# Side-chain swaps in a nanobody against a bacterial DUF86 domain-containing protein

Our target was a bacterial DUF86 domain-containing protein: MSKRNTKVLLNDIIFSIENIFSYTKNYDFLAFKNDRKTVDAVIRNLEIIGEASNKISADIKNDSEHIPWKQTV

Our starting nanobody, numbered sequentially along the chain, was: EVQLVESGGGLVQPGGSLRLSCAASGSTFIALYQAWYRQAPGKGRELVAGITDDDDIRYADSVKGRFTISRDNAKNTLYLQMNSLRPEDTAVYYCAFLVILESDSRIYLYWGQGTLVTVSS

Backbone model:
Amino acid sequence: MSKRNTKVLLNDIIFSIENIFSYTKNYDFLAFKNDRKTVDAVIRNLEIIGEASNKISADIKNDSEHIPWKQTV
Amino acid sequence: EVQLVESGGGLVQPGGSLRLSCAASGSTFIALYQAWYRQAPGKGRELVAGITDDDDIRYADSVKGRFTISRDNAKNTLYLQMNSLRPEDTAVYYCAFLVILESDSRIYLYWGQGTLVTVSS
């Protein structure tokens, strides 16, 4: 995996977060729960976040020499 | 566990300025994405500004040219400079860090508790 691929995956996460906020901005919980189409859309975006996160985590474990862990407080 | 603490909110007149800070502490991490969100009463939470680990910056259209996001990686602190404030900028402002924790190499999204900004005569 390359830094370019990690950038794509990060943008997928950010985009999916923004989708979730957009889809839910005008809902209380009851209205949201009863809109199956919107619920399914939110779930799909959570799945995208999870999959992209797992791929980034795997990439980091395979390329640990590029991670500045020792420089973080 | 990472903790985010916002500061710098307050009451300001229209046209005024505020600078928000968000300081991170706790577990060792690398931030992939750091952002400011806001939530006005009765409305959903919306993105104000965000910055990636490679300095790709994005702003909501409503704040472009007035707000500037920045950070100090040495201090693990995110900033939002808010100029030319308008009453519609009144909201609770939250910082969010999407991070990789050193301890397990997993990705987490952390939120602060929020800081209130009120823009009123």
């Amino acid at each position: 995996m390359s830094k370019r691929n990690t950038k794509v995956l990060l943008n997928d996460i950010i985009f999916s977060i923004e989708n979730i906020f957009s889809y839910t901005k005008n809902y209380d919980f009851l209205a949201f729960k009863n809109d199956r189409k919107t619920v399914d859309a939110v779930i799909r975006n959570l799945e995208i976040i999870g999959e992209a996160s797992n791929k980034i985590s795997a990439d980091i474990k395979n390329d640990s020499e590029h991670i500045p862990w020792k420089q973080t407080v | 566990e990472v903790q985010l603490v916002e500061s710098g909110g307050g009451l300001v007149q229209p046209g005024g300025s505020l600078r928000l800070s968000c300081a991170a502490s706790g577990s060792t991490f690398i931030a992939l994405y750091q952002a400011w969100y806001r939530q006005a009463p009765g409305k959903g939470r919306e993105l104000v500004a965000g910055i990636t680990d490679d300095d790709d910056i994005r702003y909501a259209d409503s704040v472009k040219g007035r707000f500037t996001i920045s950070r100090d990686n040495a201090k693990n602190t995110l900033y939002l400079q808010m100029n030319s404030l308008r009453p519609e900028d009144t909201a609770v402002y939250y910082c969010a860090f999407l991070v990789i924790l050193e301890s397990d190499s997993r990705i987490y999204l952390y939120w602060g508790q929020g800081t209130l900004v009120t823009v009123s005569s």

Every structure and binding outcome here came from computation, not from experiment.

## 1. Mutant E102D

The binder bearing E102D was predicted to underperform the parent sequence. Glu102, in CDR3, had rested against the target's Trp69, whereas aspartate held no lasting contact and the binder's Ile100 lost Trp69 too. The shorter side chain probably could not reach.

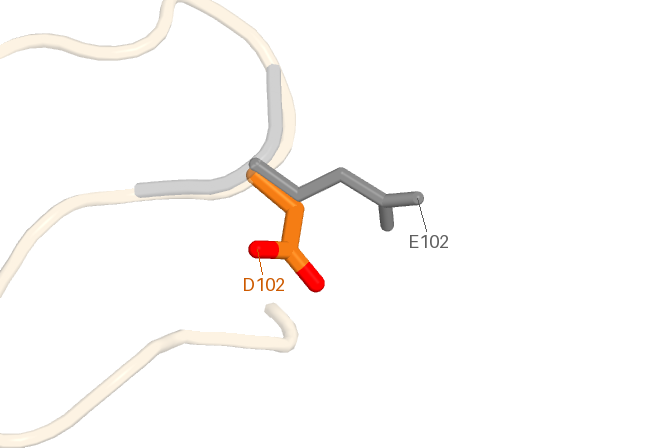
E102D, with the old binder overlaid on the new pose, the old side chain gray, the new one orange, and no target residue (blue elsewhere) near enough to draw. Here and below, any dashes link polar atoms that lie close in one sampled model; a bond that most other predictions lack is treated as absent in the text.

## 2. Mutant S105P

With S105P, modelled recognition of the target deteriorated. This CDR3 position kept its backbone hydrogen bond to the target's Ser57 but lost contact with Lys61. Proline's rigid ring may have suited the loop poorly.

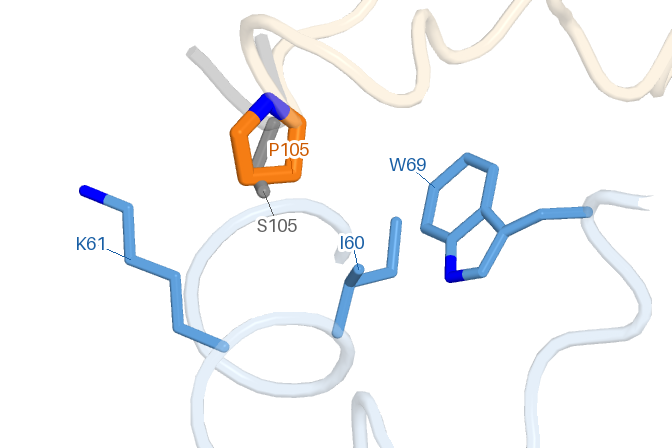
S105P with target Ile60, Lys61 and Trp69.

## 3. Mutant L32V

Relative to the parent sequence, L32V weakened the predicted association. Valine in CDR1 still met the target's Leu10, but the binder's Thr52 lost Leu10 and its Arg58 lost a hydrogen bond to the target's Asn11. Perhaps the shorter, branched side chain unsettled its neighbours.

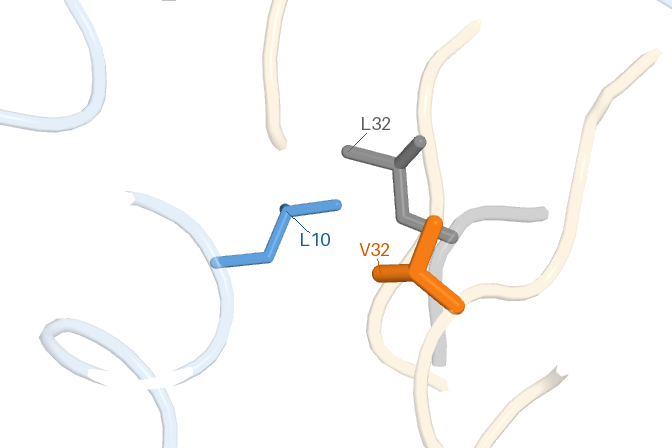
L32V with target Leu10.

## 4. Mutant R106G

The R106G swap left predicted affinity about the same, and we kept the parent sequence. Arginine and glycine alike only grazed the target's Ser57, so this CDR3 side chain apparently contributed little.

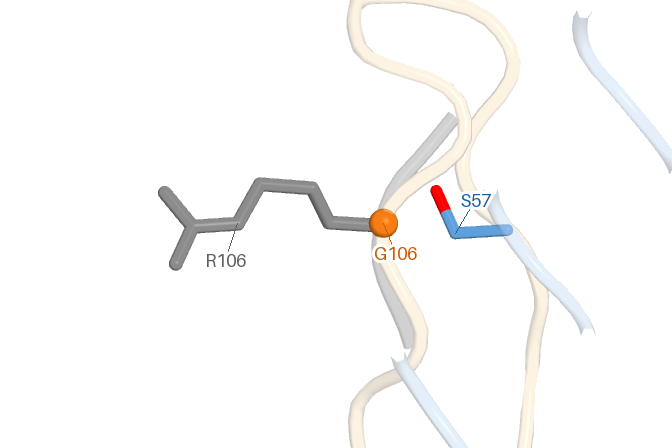
R106G with target Ser57.

## 5. Mutant I30T

Next came I30T, which impaired predicted binding. Ile30, in CDR1, had nestled against Ile67, Pro68 and Trp69 in a target loop. Threonine held none of them, the pose shifted, and the binder's Ile100 lost Trp69. This greasy patch seemed to need a larger, less polar partner.

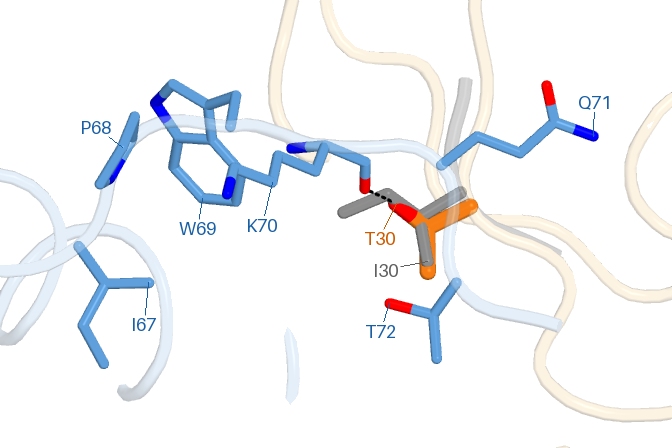
I30T with the target loop from Ile67 to Thr72.

## 6. Mutant D56N

Given D56N, the model expected greatly diminished binding. Asp56, in CDR2, had formed a salt bridge with the target's Lys7, and the mutant could not be placed reliably. Asparagine is similar in size but neutral, which pointed to the charge.

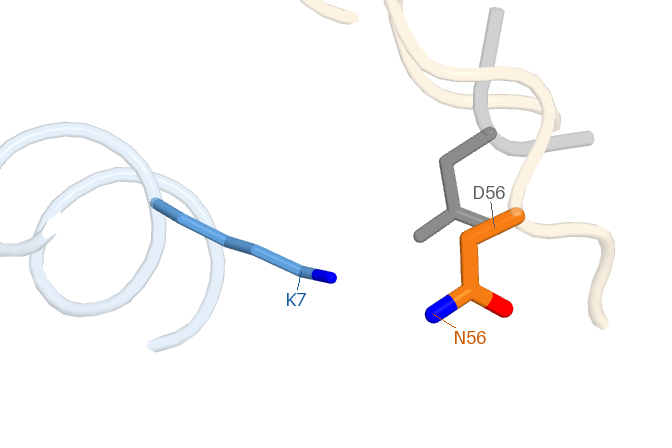
D56N with target Lys7.

## 7. Mutant S105G

The binder bearing S105G fell far below the parent sequence in the predictions. Serine had engaged the target's Ser57 and Lys61, but glycine gave no trustworthy pose. Removing the side chain may have left CDR3 too flexible.

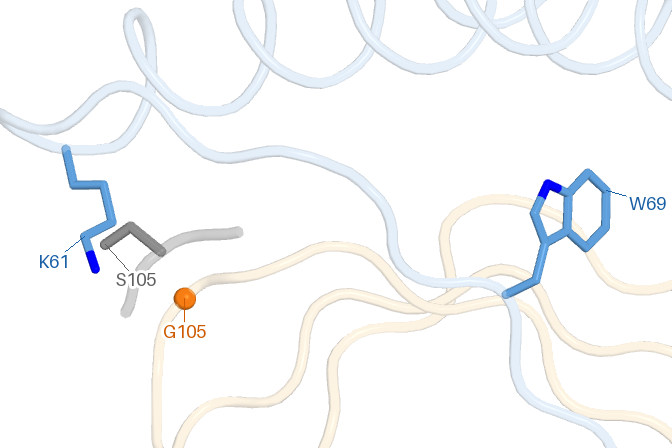
S105G with target Lys61 and Trp69.

## 8. Mutant T28S

With T28S, modelled recognition continued essentially unaltered, and the parent sequence stayed. Threonine in CDR1 had only brushed the target's Trp69 and Thr72, and serine still brushed Thr72. The missing methyl group evidently mattered little.

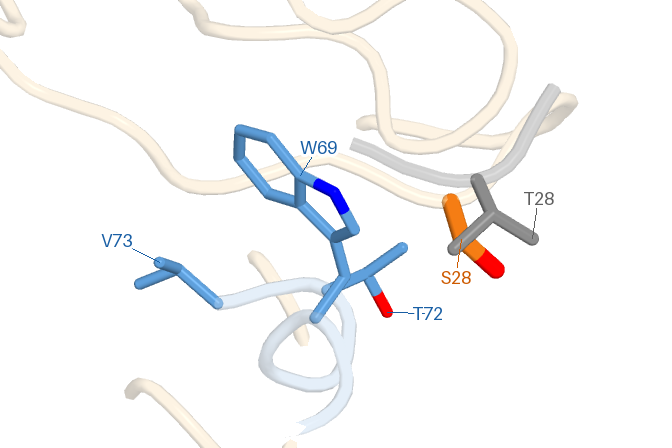
T28S with target Trp69, Thr72 and Val73.

## 9. Mutant D56Y

Relative to the parent sequence, D56Y sharply weakened the predicted association. Tyrosine could not reproduce the salt bridge to the target's Lys7, and no dependable pose emerged. Two very different neutral residues had now fared badly, strengthening the case for an acid here.

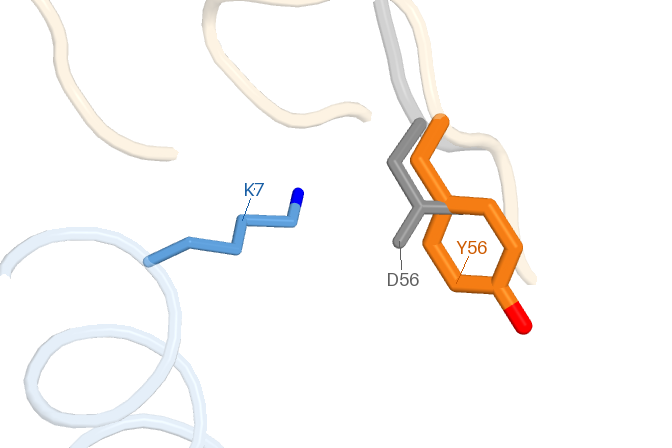
D56Y with target Lys7.

## 10. Mutant Y33M

The Y33M swap severely compromised predicted affinity. Tyr33, in CDR1, had lain against the target's Ile14, while the mutant's placement was uncertain. Methionine is hydrophobic too, so we could infer that tyrosine's ring, its hydroxyl or both supplied something more.

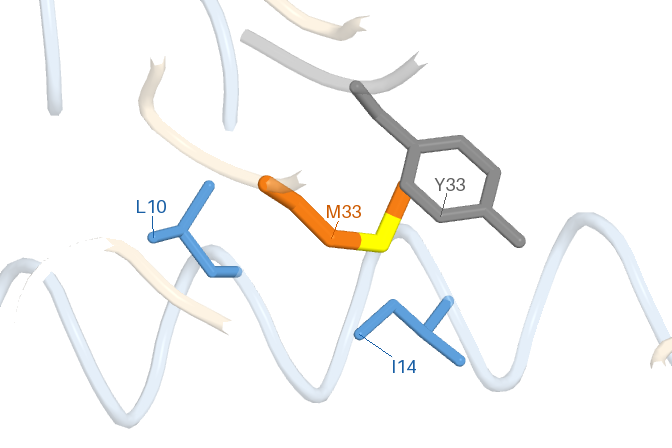
Y33M with target Leu10 and Ile14.

## 11. Mutant D54P

Then came D54P, which impaired predicted binding. Asp54, in CDR2, had also formed a salt bridge with the target's Lys7, whereas proline made no persistent contact. The swap both removed a charge and constrained the backbone, and this mutant could not separate those effects.

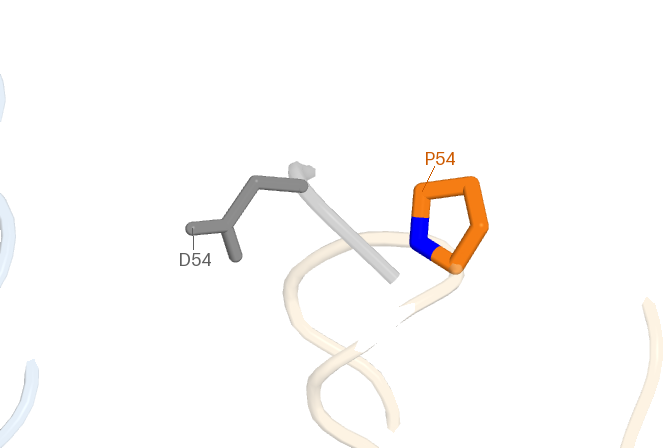
D54P, with the old binder overlaid on the new pose and no target residue near enough to draw.

## 12. Mutant T52Y

Given T52Y, the model expected improved binding, and this mutant became the parent sequence. Thr52, in CDR2, had touched only the target's Leu10. Tyrosine lay along the helix against Lys7, Leu10, Asn11 and Ile14, and hydrogen-bonded to Asn11. A broad ring with a polar tip plausibly suited this partly greasy, partly polar surface.

The neighbours adjusted too. The binder's Arg58 traded its hydrogen bond to Asn11 for contact with the target's Phe15 and a salt bridge to Glu18. The binder's Leu98 gained Leu10, while its Leu47 lost Glu18.

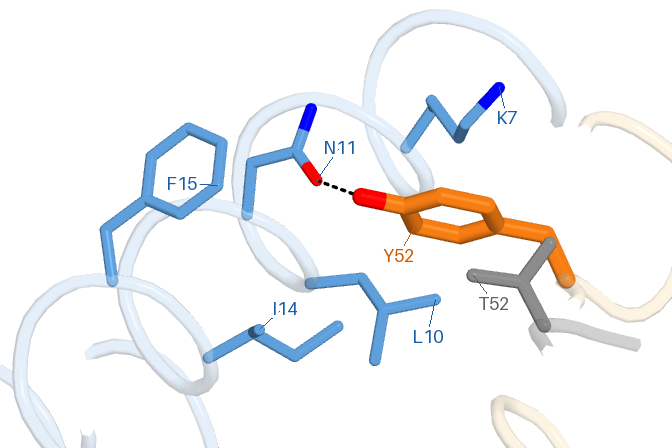
T52Y with target Lys7, Leu10, Asn11, Ile14 and Phe15.

## 13. Mutant Y33F

The binder bearing Y33F was predicted to fall far short of the new parent sequence. Phenylalanine still met the target's Ile14, while the binder's Ile30 lost Ile67 and its Leu47 regained Glu18. Those modest changes hardly explained the drop. Only the hydroxyl had gone, implicating a group that methionine also lacked.

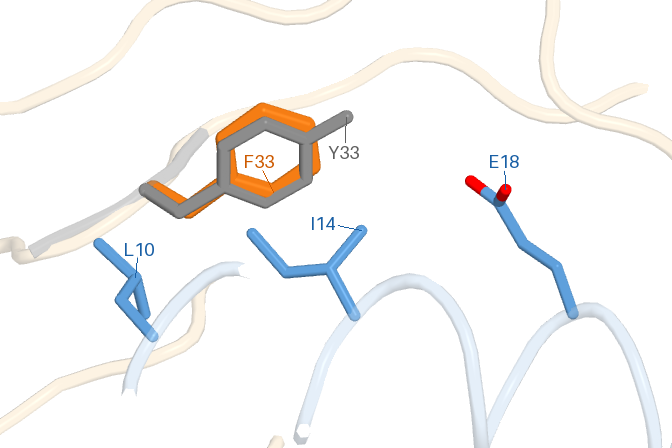
Y33F with target Leu10, Ile14 and Glu18.

## 14. Mutant D54E

With D54E, modelled recognition stayed about level, and we kept the parent sequence. Glutamate lost the salt bridge to the target's Lys7 and found no stable replacement. That bridge therefore looked dispensable, at least with Tyr52 in the binder. Proline's earlier cost may have reflected loop shape or the loss of nearby negative charge.

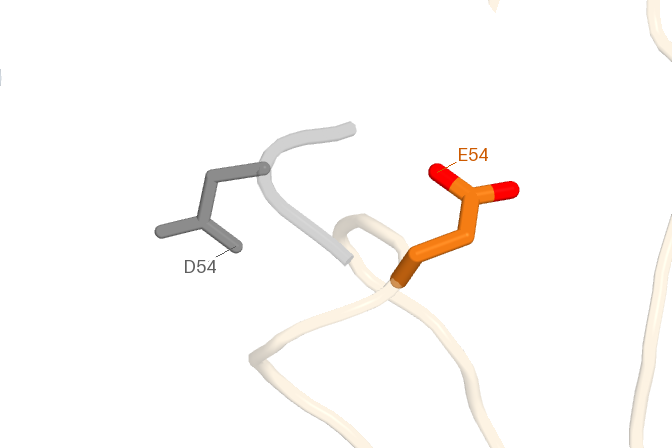
D54E, with the old binder overlaid on the new pose and no target residue near enough to draw.

## 15. Mutant Y52H

Relative to the parent sequence, Y52H greatly weakened the predicted association. Tyrosine had spanned the target helix from Lys7 to Ile14, but histidine yielded no reliable pose. Its smaller, more polar ring may have fitted poorly there. Size alone was no explanation, since the still smaller threonine had supported a pose.

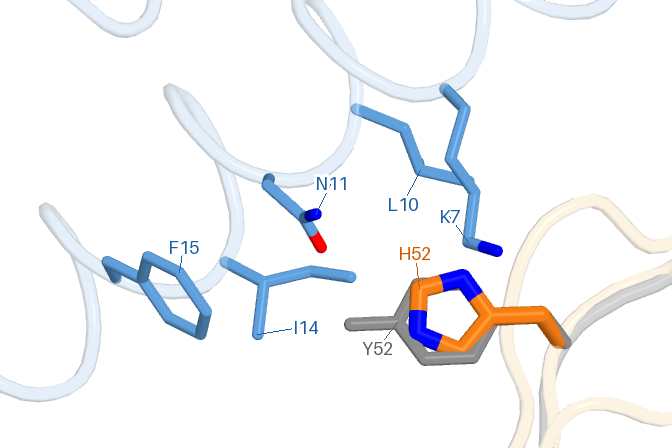
Y52H, with the mutant overlaid on the earlier design's pose, beside target Lys7, Leu10, Asn11, Ile14 and Phe15.

## 16. Mutant L32M

The L32M swap boosted predicted affinity and joined T52Y in the parent sequence. Methionine kept leucine's contact with the target's Leu10 and also reached Ser2. The binder's Tyr52 and Leu98 both released Leu10, and Leu98 picked up Ile14. Set beside the valine result, this suggested that position 32 rewarded a long, flexible hydrophobic chain.

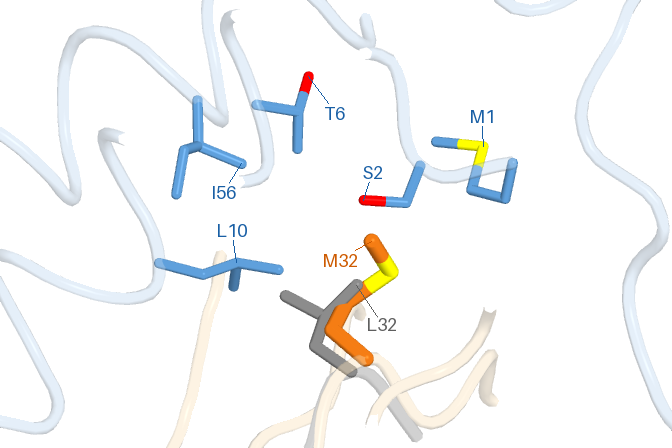
L32M with target Met1, Ser2, Thr6, Leu10 and Ile56.

## 17. Mutant Y33F

We returned to Y33F, now alongside Met32, and it badly impaired predicted binding. The ring still touched the target's Ile14, so the contacts offered no explanation. Tyr33 showed no hydrogen bond to the target, and a role for its hydroxyl in organising the binder remained a guess.

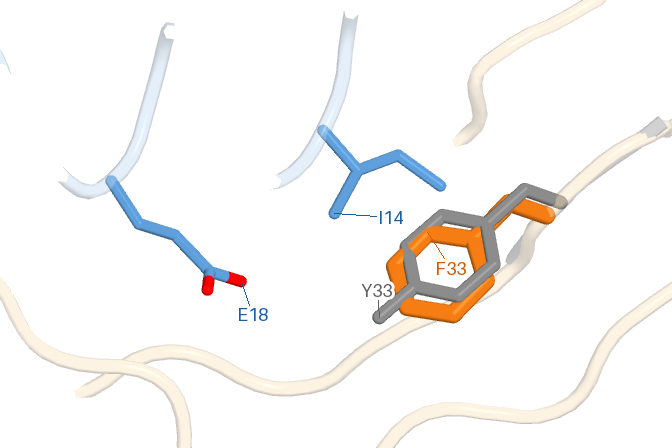
Y33F with target Ile14 and Glu18.

## 18. Mutant I30P

Given I30P, the model expected much diminished binding. Proline lost isoleucine's hold on the target's Ile67, Pro68 and Trp69, and the binder's Leu98 lost Ile14. In return, the binder's Met32 reached Ile56, its Tyr52 regained Leu10, and its Arg106 no longer sat near the like-charged Lys61. As with threonine, losing the hydrophobic loop patch seemed to be the main cost.

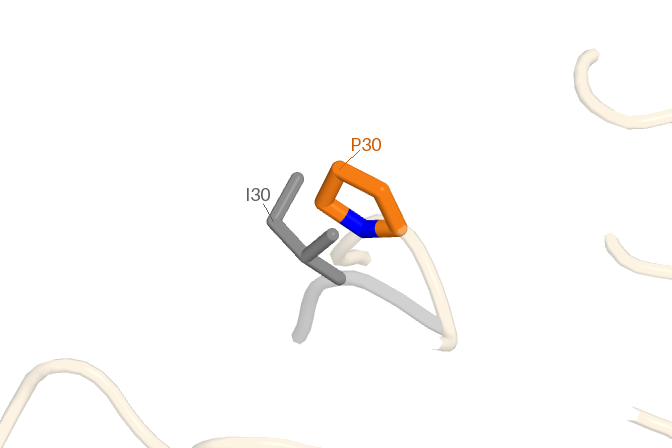
I30P, with the old binder overlaid on the new pose and no target residue near enough to draw.

## 19. Mutant S105R

The binder bearing S105R was predicted to perform much like the parent sequence, so the swap was not carried forward. Arginine gave up the target's Ser57 and Lys61, but lay against Ile60 and Trp69 and hydrogen-bonded to Ser64. These new contacts may have offset the losses, so serine was not the only workable choice.

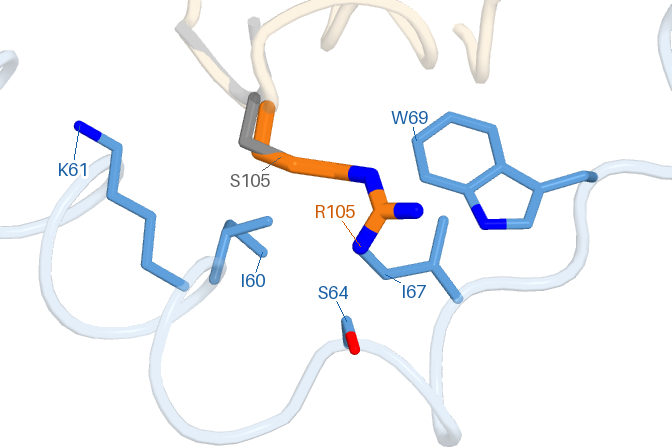
S105R with target Ile60, Lys61, Ser64, Ile67 and Trp69.

## What the predictions favored

The best design overall carried T52Y and L32M. It was predicted to bind far better than the start, with moderate confidence in the modelled interface.

Its sequence was: EVQLVESGGGLVQPGGSLRLSCAASGSTFIAMYQAWYRQAPGKGRELVAGIYDDDDIRYADSVKGRFTISRDNAKNTLYLQMNSLRPEDTAVYYCAFLVILESDSRIYLYWGQGTLVTVSS

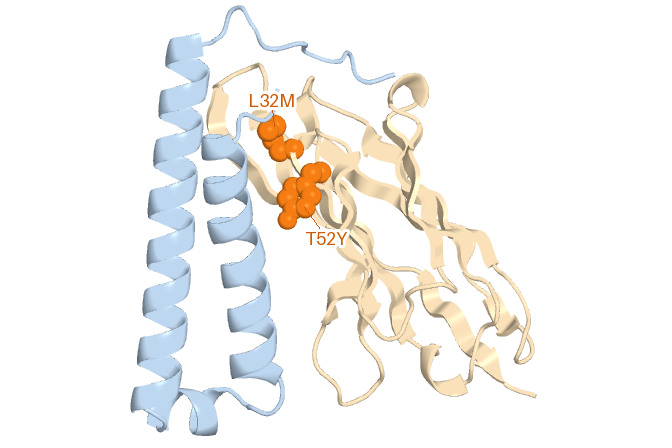
The final complex, with the target pale blue, the binder pale orange, and the side chains changed by L32M and T52Y as orange spheres.

So what did this target want? Along its helix from Lys7 to Ile14, the predictions favored a binder with tyrosine at 52, a long hydrophobic methionine at 32, tyrosine specifically at 33, and a negative charge at 56 facing Lys7. Position 54 accepted either acid. At the target's Ile67 to Trp69 loop, they favored a substantial hydrophobic side chain, isoleucine, at binder position 30, and glutamate's reach at 102. Position 105 accepted serine or arginine, while the peripheral positions 28 and 106 tolerated trimming.

The binder's Tyr37, Arg45, Arg58 and Trp111 engaged the target around Glu18 and Phe21, and its Leu98, Ile100 and Ile107 added hydrophobic contacts, but none of these was varied.

The predictions argued against shortening the side chains at 30, 32 and 102, removing the hydroxyl at 33, neutralising 56, or putting histidine at 52. They also disfavored proline at 30, 54 and 105, and glycine at 105.